Nanobody Design Against a PepSY-like Domain

The nanobody covered the last strand and tail of the target's sequence, along with neighbouring strands, a surface of hydrophobic side chains bordered by acidic ones. The target was a putative beta-lactamase-inhibitor-like PepSY-like domain-containing protein from Duncaniella dubosii. All structures and outcomes here were computed, and none was measured.

Target sequence: MTGASSYDVLFASGLEIDFDADGNWTDVDAPRGKVLPAGIVPLEIEEQLPDLSTTTGVNEISRDIYGYELELINGQELAFDTTYKFLGFLD

Starting nanobody: DVQLQESGGGSVQAGGSLTLSCTASGLTSSNSPMGWYRQAPGKERELIATINSSHYPYYKDSVQGRFIITRDNTGDNTKSTVTLQMNRLKPEDTAVYYCNTVNRNTRTQTWGQGTRVTVSS

Predicted structure:
């Protein structure tokens, strides 16, 4: 089993990070309407975003052994595989 | 099991149009985006358009404005038909076109067998 959260850390800024039992992050959430701090979204994904979305700003990223999901400020969700290839918009 | 079947490929003169169709069955709520990829001789398979079950499209820049992806879901969303209307075709659009869907929980991609499109000058 992978991707299950074991604990979380809530920062004073409102940023929340969920971790698995091994201490690897599984989910990073910014407060509603805010973007994630720089450096959290992998560069390989971040470089694709200008071409993929008419709306900018990533509010949440999650990862597991199968890849990544991003949620944008506007609520759109994007899927990427483990090699950072874009797979499409989710509902 | 998800099953995908493409149709509508063929040969056409440059400037012409073709409509590709993909029929999907066995979809679950975990299968959200469906899309079209293509692979030209000697090139990697590339994503050219997607559409989710809420009908939100994505187009690669090279096809934006020429290709139109649409999707028609049946009652409980276990079946869908996805079409790709290809207009103003160019020789560089010559490729095998593949229909695809993604399971959002496993990122597993399911592929059709492909349909060949040839655009002659």
């Amino acid at each position: 089993m992978t991707g299950a959260s074991s604990y979380d850390v809530l920062f004073a800024s409102g940023l929340e990070i969920d971790f698995d039992a091994d201490g690897n992050w599984t989910d990073v959430d910014a407060p509603r309407g805010k973007v994630l701090p720089a450096g959290i979204v992998p560069l390989e994904i971040e470089e694709q975003l200008p071409d993929l979305s008419t709306t900018t700003g990533v509010n949440e990223i999650s990862r597991d052994i199968y890849g990544y999901e991003l949620e944008l400020i506007n609520g759109q969700e994007l899927a990427f595989d483990t090699t950072y290839k874009f797979l499409g918009f989710l509902d | 099991d998800v099953q995908l079947q493409e149709s509508g490929g063929g040969s056409v003169q440059a400037g012409g149009s073709l409509t590709l169709s993909c029929t999907a069955s066995g979809l679950t709520s975990s299968n959200s985006p469906m899309g079209w990829y293509r692979q030209a001789p000697g090139k990697e398979r590339e994503l050219i358009a997607t559409i989710n079950s809420s009908h939100y499209p994505y187009y690669k820049d090279s096809v934006q404005g020429r290709f139109i992806i649409t999707r028609d879901n049946t009652g409980d969303n276990t079946k869908s038909t996805v079409t790709l209307q290809m207009n103003r075709l160019k020789p560089e659009d010559t490729a095998v076109y593949y229909c695809n869907t993604v399971n959002r929980n496993t990122r597993t991609q399911t592929w059709g067998q492909g349909t060949r499109v040839t655009v002659s000058s």

Numbering runs sequentially along each chain and follows no antibody scheme. In the starting model, CDR1 and CDR2 lay along target residues F86 to D91, while CDR3 reached across L87 toward Y66, E69 and E77. Every replacement was made in the nanobody, on the running best, and compared with it.

Round 1. Y56L replaced a CDR2 tyrosine that hydrogen-bonded to target Q76 and lay against F89. The variant ranked about the same and was not kept. Leucine held on to F89 but lost Q76, suggesting that the hydrogen bond contributed little.

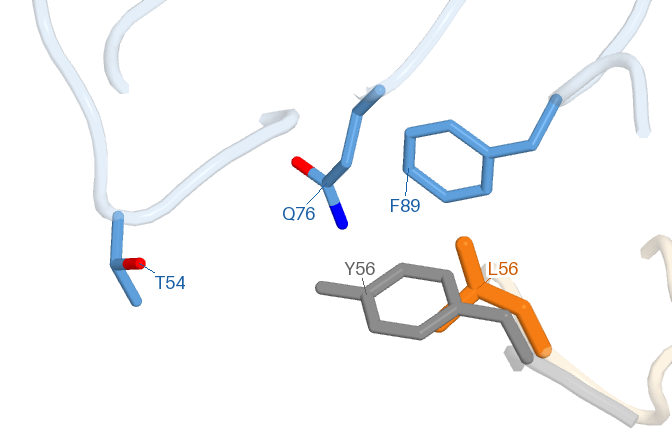
Y56L near target Q76 and F89, with the old side chain in gray, the new one in orange and target residues in blue. Only one of the repeated predictions is pictured each time, with dashes for its possible hydrogen bonds; the description keeps to bonds found in a majority of the models.

Round 2. P33I/T108A changed a CDR1 proline resting on target G88 and L90, and a CDR3 threonine with no lasting contact. The pair ranked better and became the running best. I33 spanned target L87 through L90, and nanobody N52 gained a hydrogen bond to the F89 backbone, while A108 made no steady contact. Isoleucine plausibly filled the space over G88, which has no side chain, though neither replacement was tested alone.

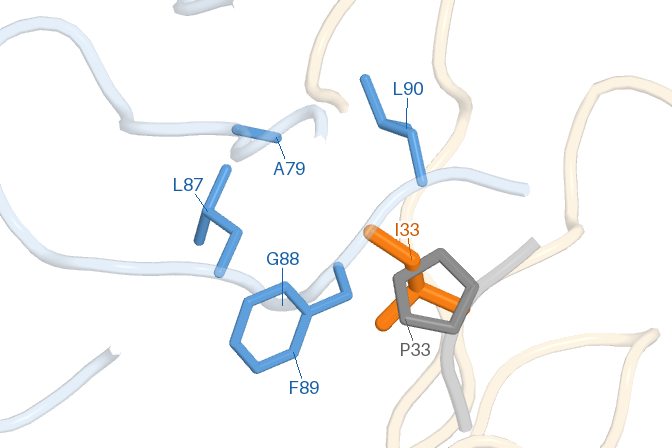
P33I beside target L87, G88, F89 and L90.

Round 3. N105R altered a CDR3 asparagine that only grazed target D64 and Y66. The ranking hardly moved, and N105 stayed. Arginine was just as peripheral and formed no salt bridge with D64.

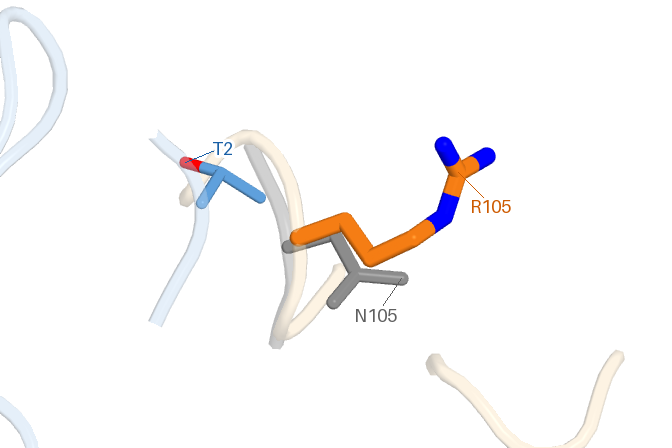
N105R, shown with target T2.

Round 4. R107L replaced a CDR3 arginine that formed a salt bridge with target E69, hydrogen-bonded to the Y68 backbone and touched M1, Y66 and L87. This design ranked better and was carried forward. Leucine settled against target Y66, G67 and Y68, and nanobody A108 took over from T106 in touching Y66. A compact hydrophobic side chain probably suited this patch better than a long, charged one that is costly to bury.

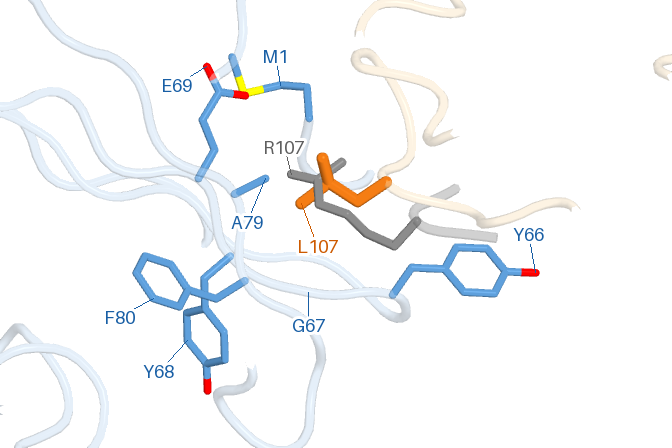
R107L among target Y66, G67, Y68, E69 and A79.

Round 5. I33Y/N52R changed the isoleucine over target L87 to L90 and the CDR2 asparagine that hydrogen-bonded to D91 and the F89 backbone. The result ranked far worse and was dropped. No reliable binding pose emerged. Larger side chains may have crowded the strand, but either replacement could have been responsible.

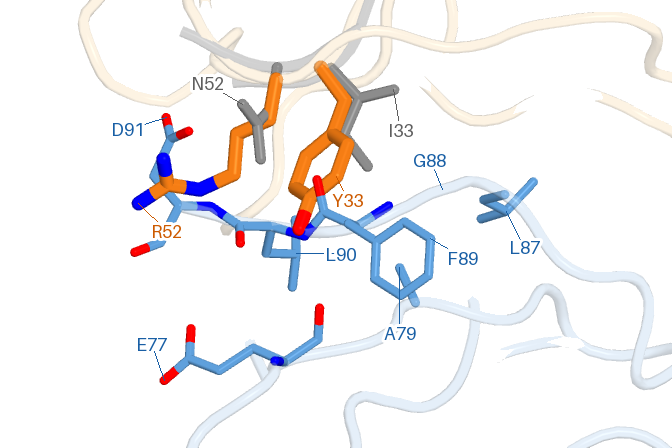
I33Y/N52R laid onto the earlier design's pose, near target L87 to D91.

Round 6. R104W replaced a CDR3 arginine that formed salt bridges with target E69 and E77, leaned on L90 and shared a backbone hydrogen bond with M1. It ranked worse, so the arginine remained. Tryptophan only brushed E69 and L90, and nanobody S32 lost its hydrogen bonds to D91. The bulky ring may have fitted poorly at this acidic edge.

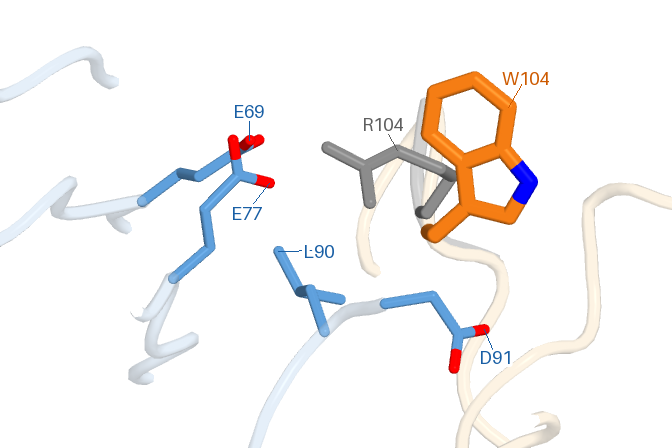
R104W near target E69, E77 and L90.

Round 7. L107I exchanged the leucine on target Y66, G67 and Y68 for its isomer. The two ranked about equally, and leucine was retained. Isoleucine touched M1, Y66, G67 and A79, so the patch seemed to accept either aliphatic shape.

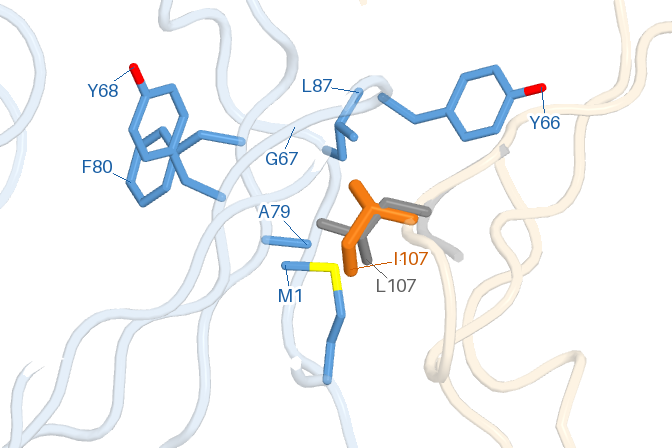
L107I with target M1, Y66, G67, Y68 and A79.

Round 8. N31K changed a CDR1 asparagine that had no persistent contact with the target. The variant ranked better and became the running best. Lysine lay against target D91, and nanobody L107 picked up A79, although S32 lost its hydrogen bonds to D91 and framework E44 its salt bridge to target K85. A positive charge near the acidic tail may have helped, but the model showed no salt bridge there.

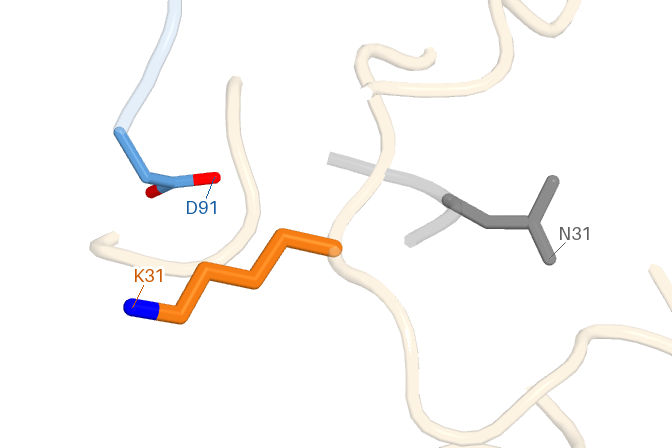
N31K beside target D91.

Round 9. T50A trimmed a CDR2 threonine that sat on target G88. The ranking was essentially unchanged, and T50 stayed. Alanine only skimmed L87, while the nanobody framework gained contacts from L47 to target L87 and from E44 to K85. The threonine's packing appeared dispensable.

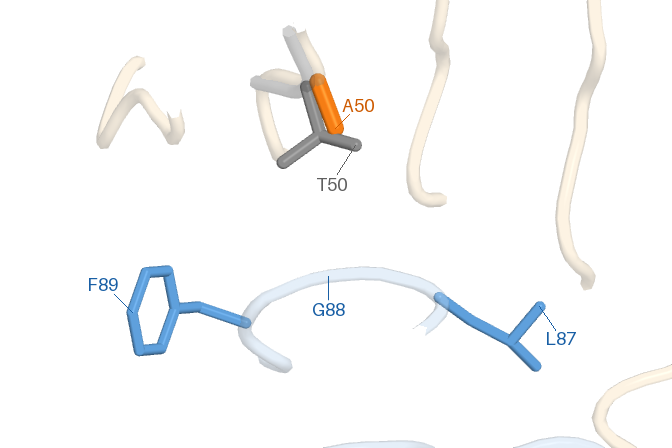
T50A over target L87, G88 and F89.

Round 10. T50F/T106M replaced that same threonine on target G88 and a CDR3 threonine at the fringe of Y66. This combination ranked far worse and was discarded. The prediction gave no dependable pose. A phenyl ring so close to the strand was a likely obstacle, though the methionine's part could not be separated.

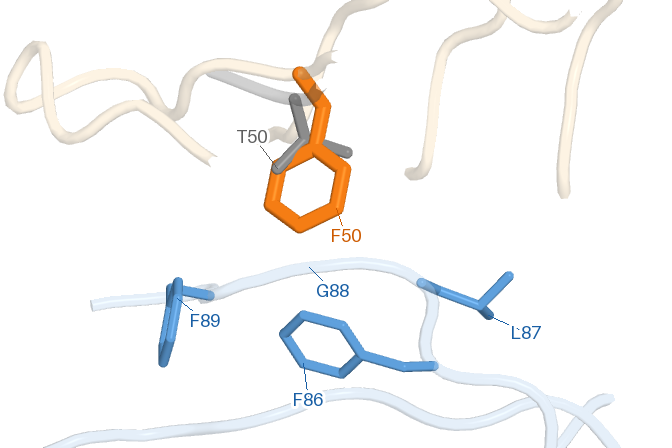
T50F at target F86 to F89.

Round 11. I33P/Y58K removed the isoleucine on target G88, F89 and L90, and a CDR2 tyrosine nestled against L52, F86 and F89. The design ranked far worse and was set aside. Proline touched only L90. Lysine kept L52 and F89 and hydrogen-bonded to the D51 backbone, but lost F86. Nanobody T50 and N52 also let go of G88 and the F89 backbone, respectively. Thinner hydrophobic packing at both positions probably contributed, in unknown shares.

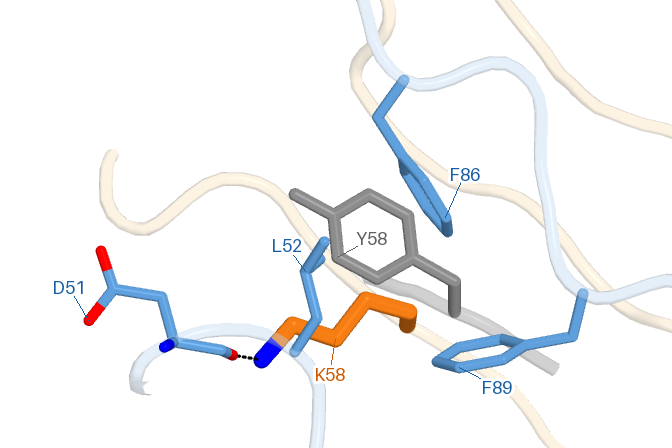
Y58K among target D51, L52, F86 and F89.

Round 12. R104P returned to the arginine paired with target E69 and E77 and resting on L90. It ranked about level with the running best, which stood. Proline lost the salt bridges and made only glancing contacts, while nanobody L107 gained target M1 and Q109 gained L87. Lost charge alone therefore seemed not to explain round 6, where tryptophan's size was the likelier problem.

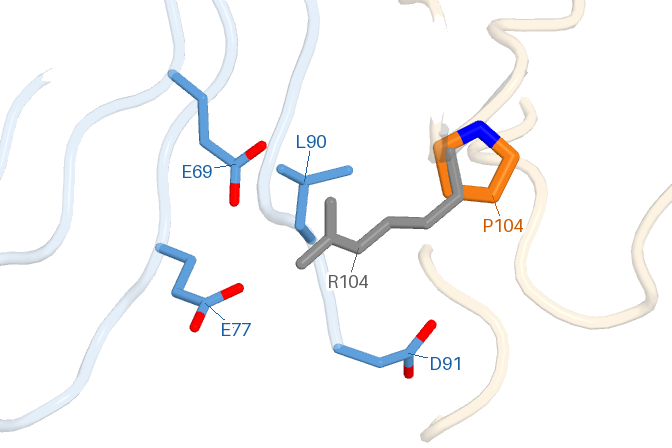
R104P near target E69, E77 and L90.

Round 13. Y58F removed the hydroxyl from the tyrosine against target L52, F86 and F89. No real difference in rank followed, and tyrosine was kept. Phenylalanine preserved the same contacts, implying that the ring did the work.

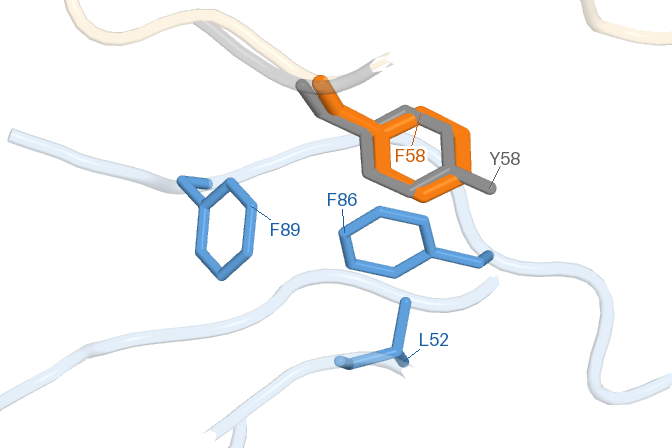
Y58F against target L52, F86 and F89.

Round 14. Y56F made the same change at the tyrosine touching target F89 and hydrogen-bonded to Q76. Again the ranking held steady, leaving the running best in place. Like leucine earlier, phenylalanine kept F89 and gave up Q76 at no evident cost.

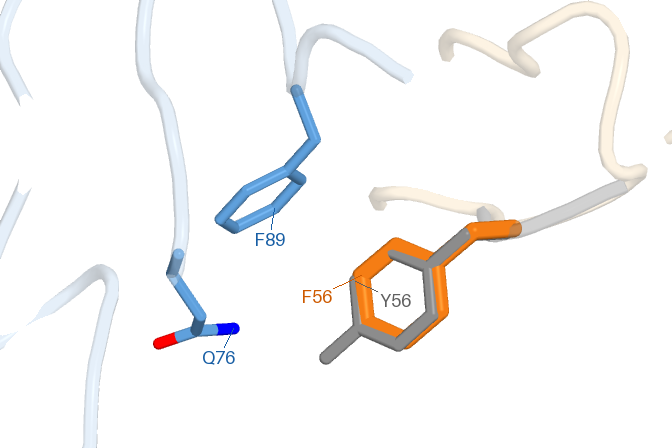
Y56F beside target Q76 and F89.

Round 15. N52H replaced the asparagine that hydrogen-bonded to the target's F89 backbone and touched D91. On its own, this replacement ranked far worse and was not adopted. Histidine bonded to the L90 backbone instead. Nanobody K31 lost its contact with D91, S53 its backbone hydrogen bond to D91, and I33 its contact with F89. New contacts appeared elsewhere, but the larger ring had apparently upset a closely fitted network.

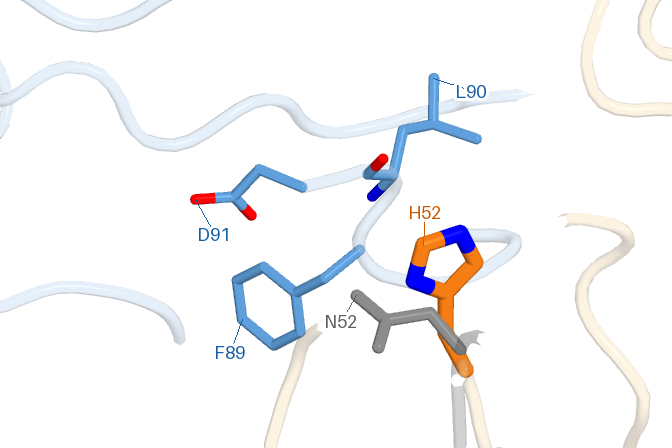
N52H with target F89, L90 and D91.

Round 16. A108E put an acid in place of the CDR3 alanine touching target Y66. It ranked much as before, and alanine stayed. Glutamate also lay against Y66, consistent with a position open enough to leave the charge in water.

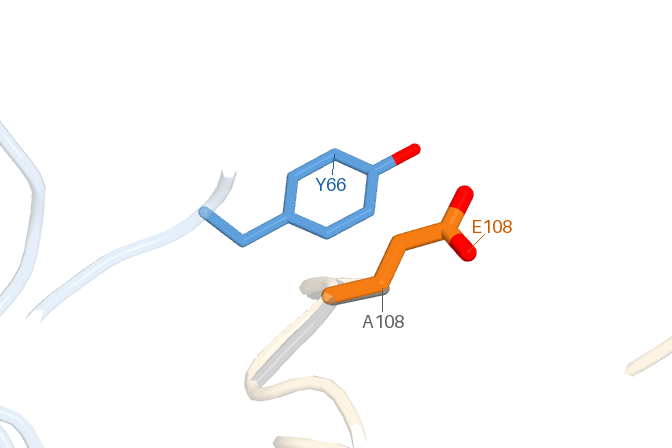
A108E next to target Y66.

Round 17. S32T/T50Q changed a CDR1 serine in marginal contact with target D91 and the threonine over G88. The pair ranked far worse and was rejected. T32 had no steady contact. Q50 hydrogen-bonded to the L87 and G88 backbone, but nanobody I33 lost target F89. The longer glutamine may have displaced the strand, although S32T could also have contributed.

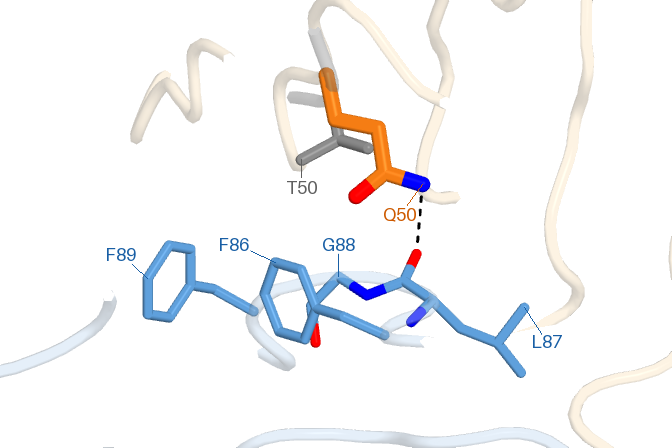
T50Q along target F86 to F89.

The best design overall came from round 8. It carried N31K/P33I/R107L/T108A and ranked far better than the start, with a confidently predicted interface.

Final nanobody: DVQLQESGGGSVQAGGSLTLSCTASGLTSSKSIMGWYRQAPGKERELIATINSSHYPYYKDSVQGRFIITRDNTGDNTKSTVTLQMNRLKPEDTAVYYCNTVNRNTLAQTWGQGTRVTVSS

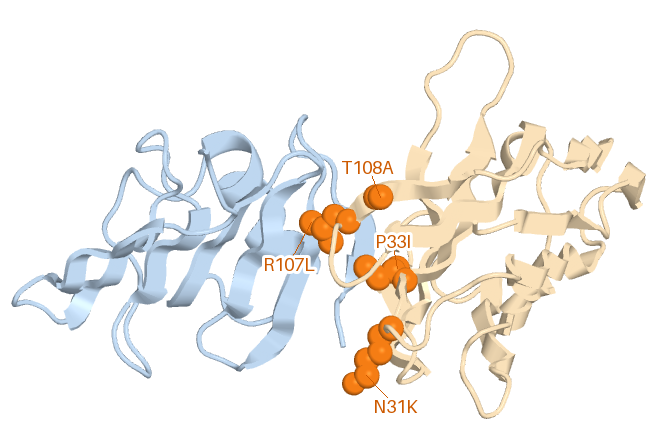
The final complex, with the target in pale blue, the nanobody in pale orange and side chains that differ from the start as orange spheres.

The predictions favored a close fit along target F86 to D91. On the nanobody, that meant isoleucine at 33 over G88 to L90, a small residue at 50, and an aromatic ring at 58 against L52, F86 and F89, although the support for isoleucine and for needing the ring came from paired replacements. Asparagine at 52 held the F89 backbone, with S53 and S54 hydrogen-bonding to D91 and lysine favored nearby at 31. Framework L47 and CDR3 V102 covered target F86 and L87.

Away from that strand, the predictions favored leucine or isoleucine at nanobody position 107 against target Y66 and G67. Position 56 accepted each hydrophobic residue tried against F89, and 105 and 108 tolerated the charges tested. The main thing to avoid was added bulk: histidine at 52, tryptophan at 104 and, less certainly, larger residues at 33 and 50. Salt bridges and hydrogen bonds were by themselves a poor guide to predicted binding, since several were lost without penalty and new ones appeared in designs that ranked far worse.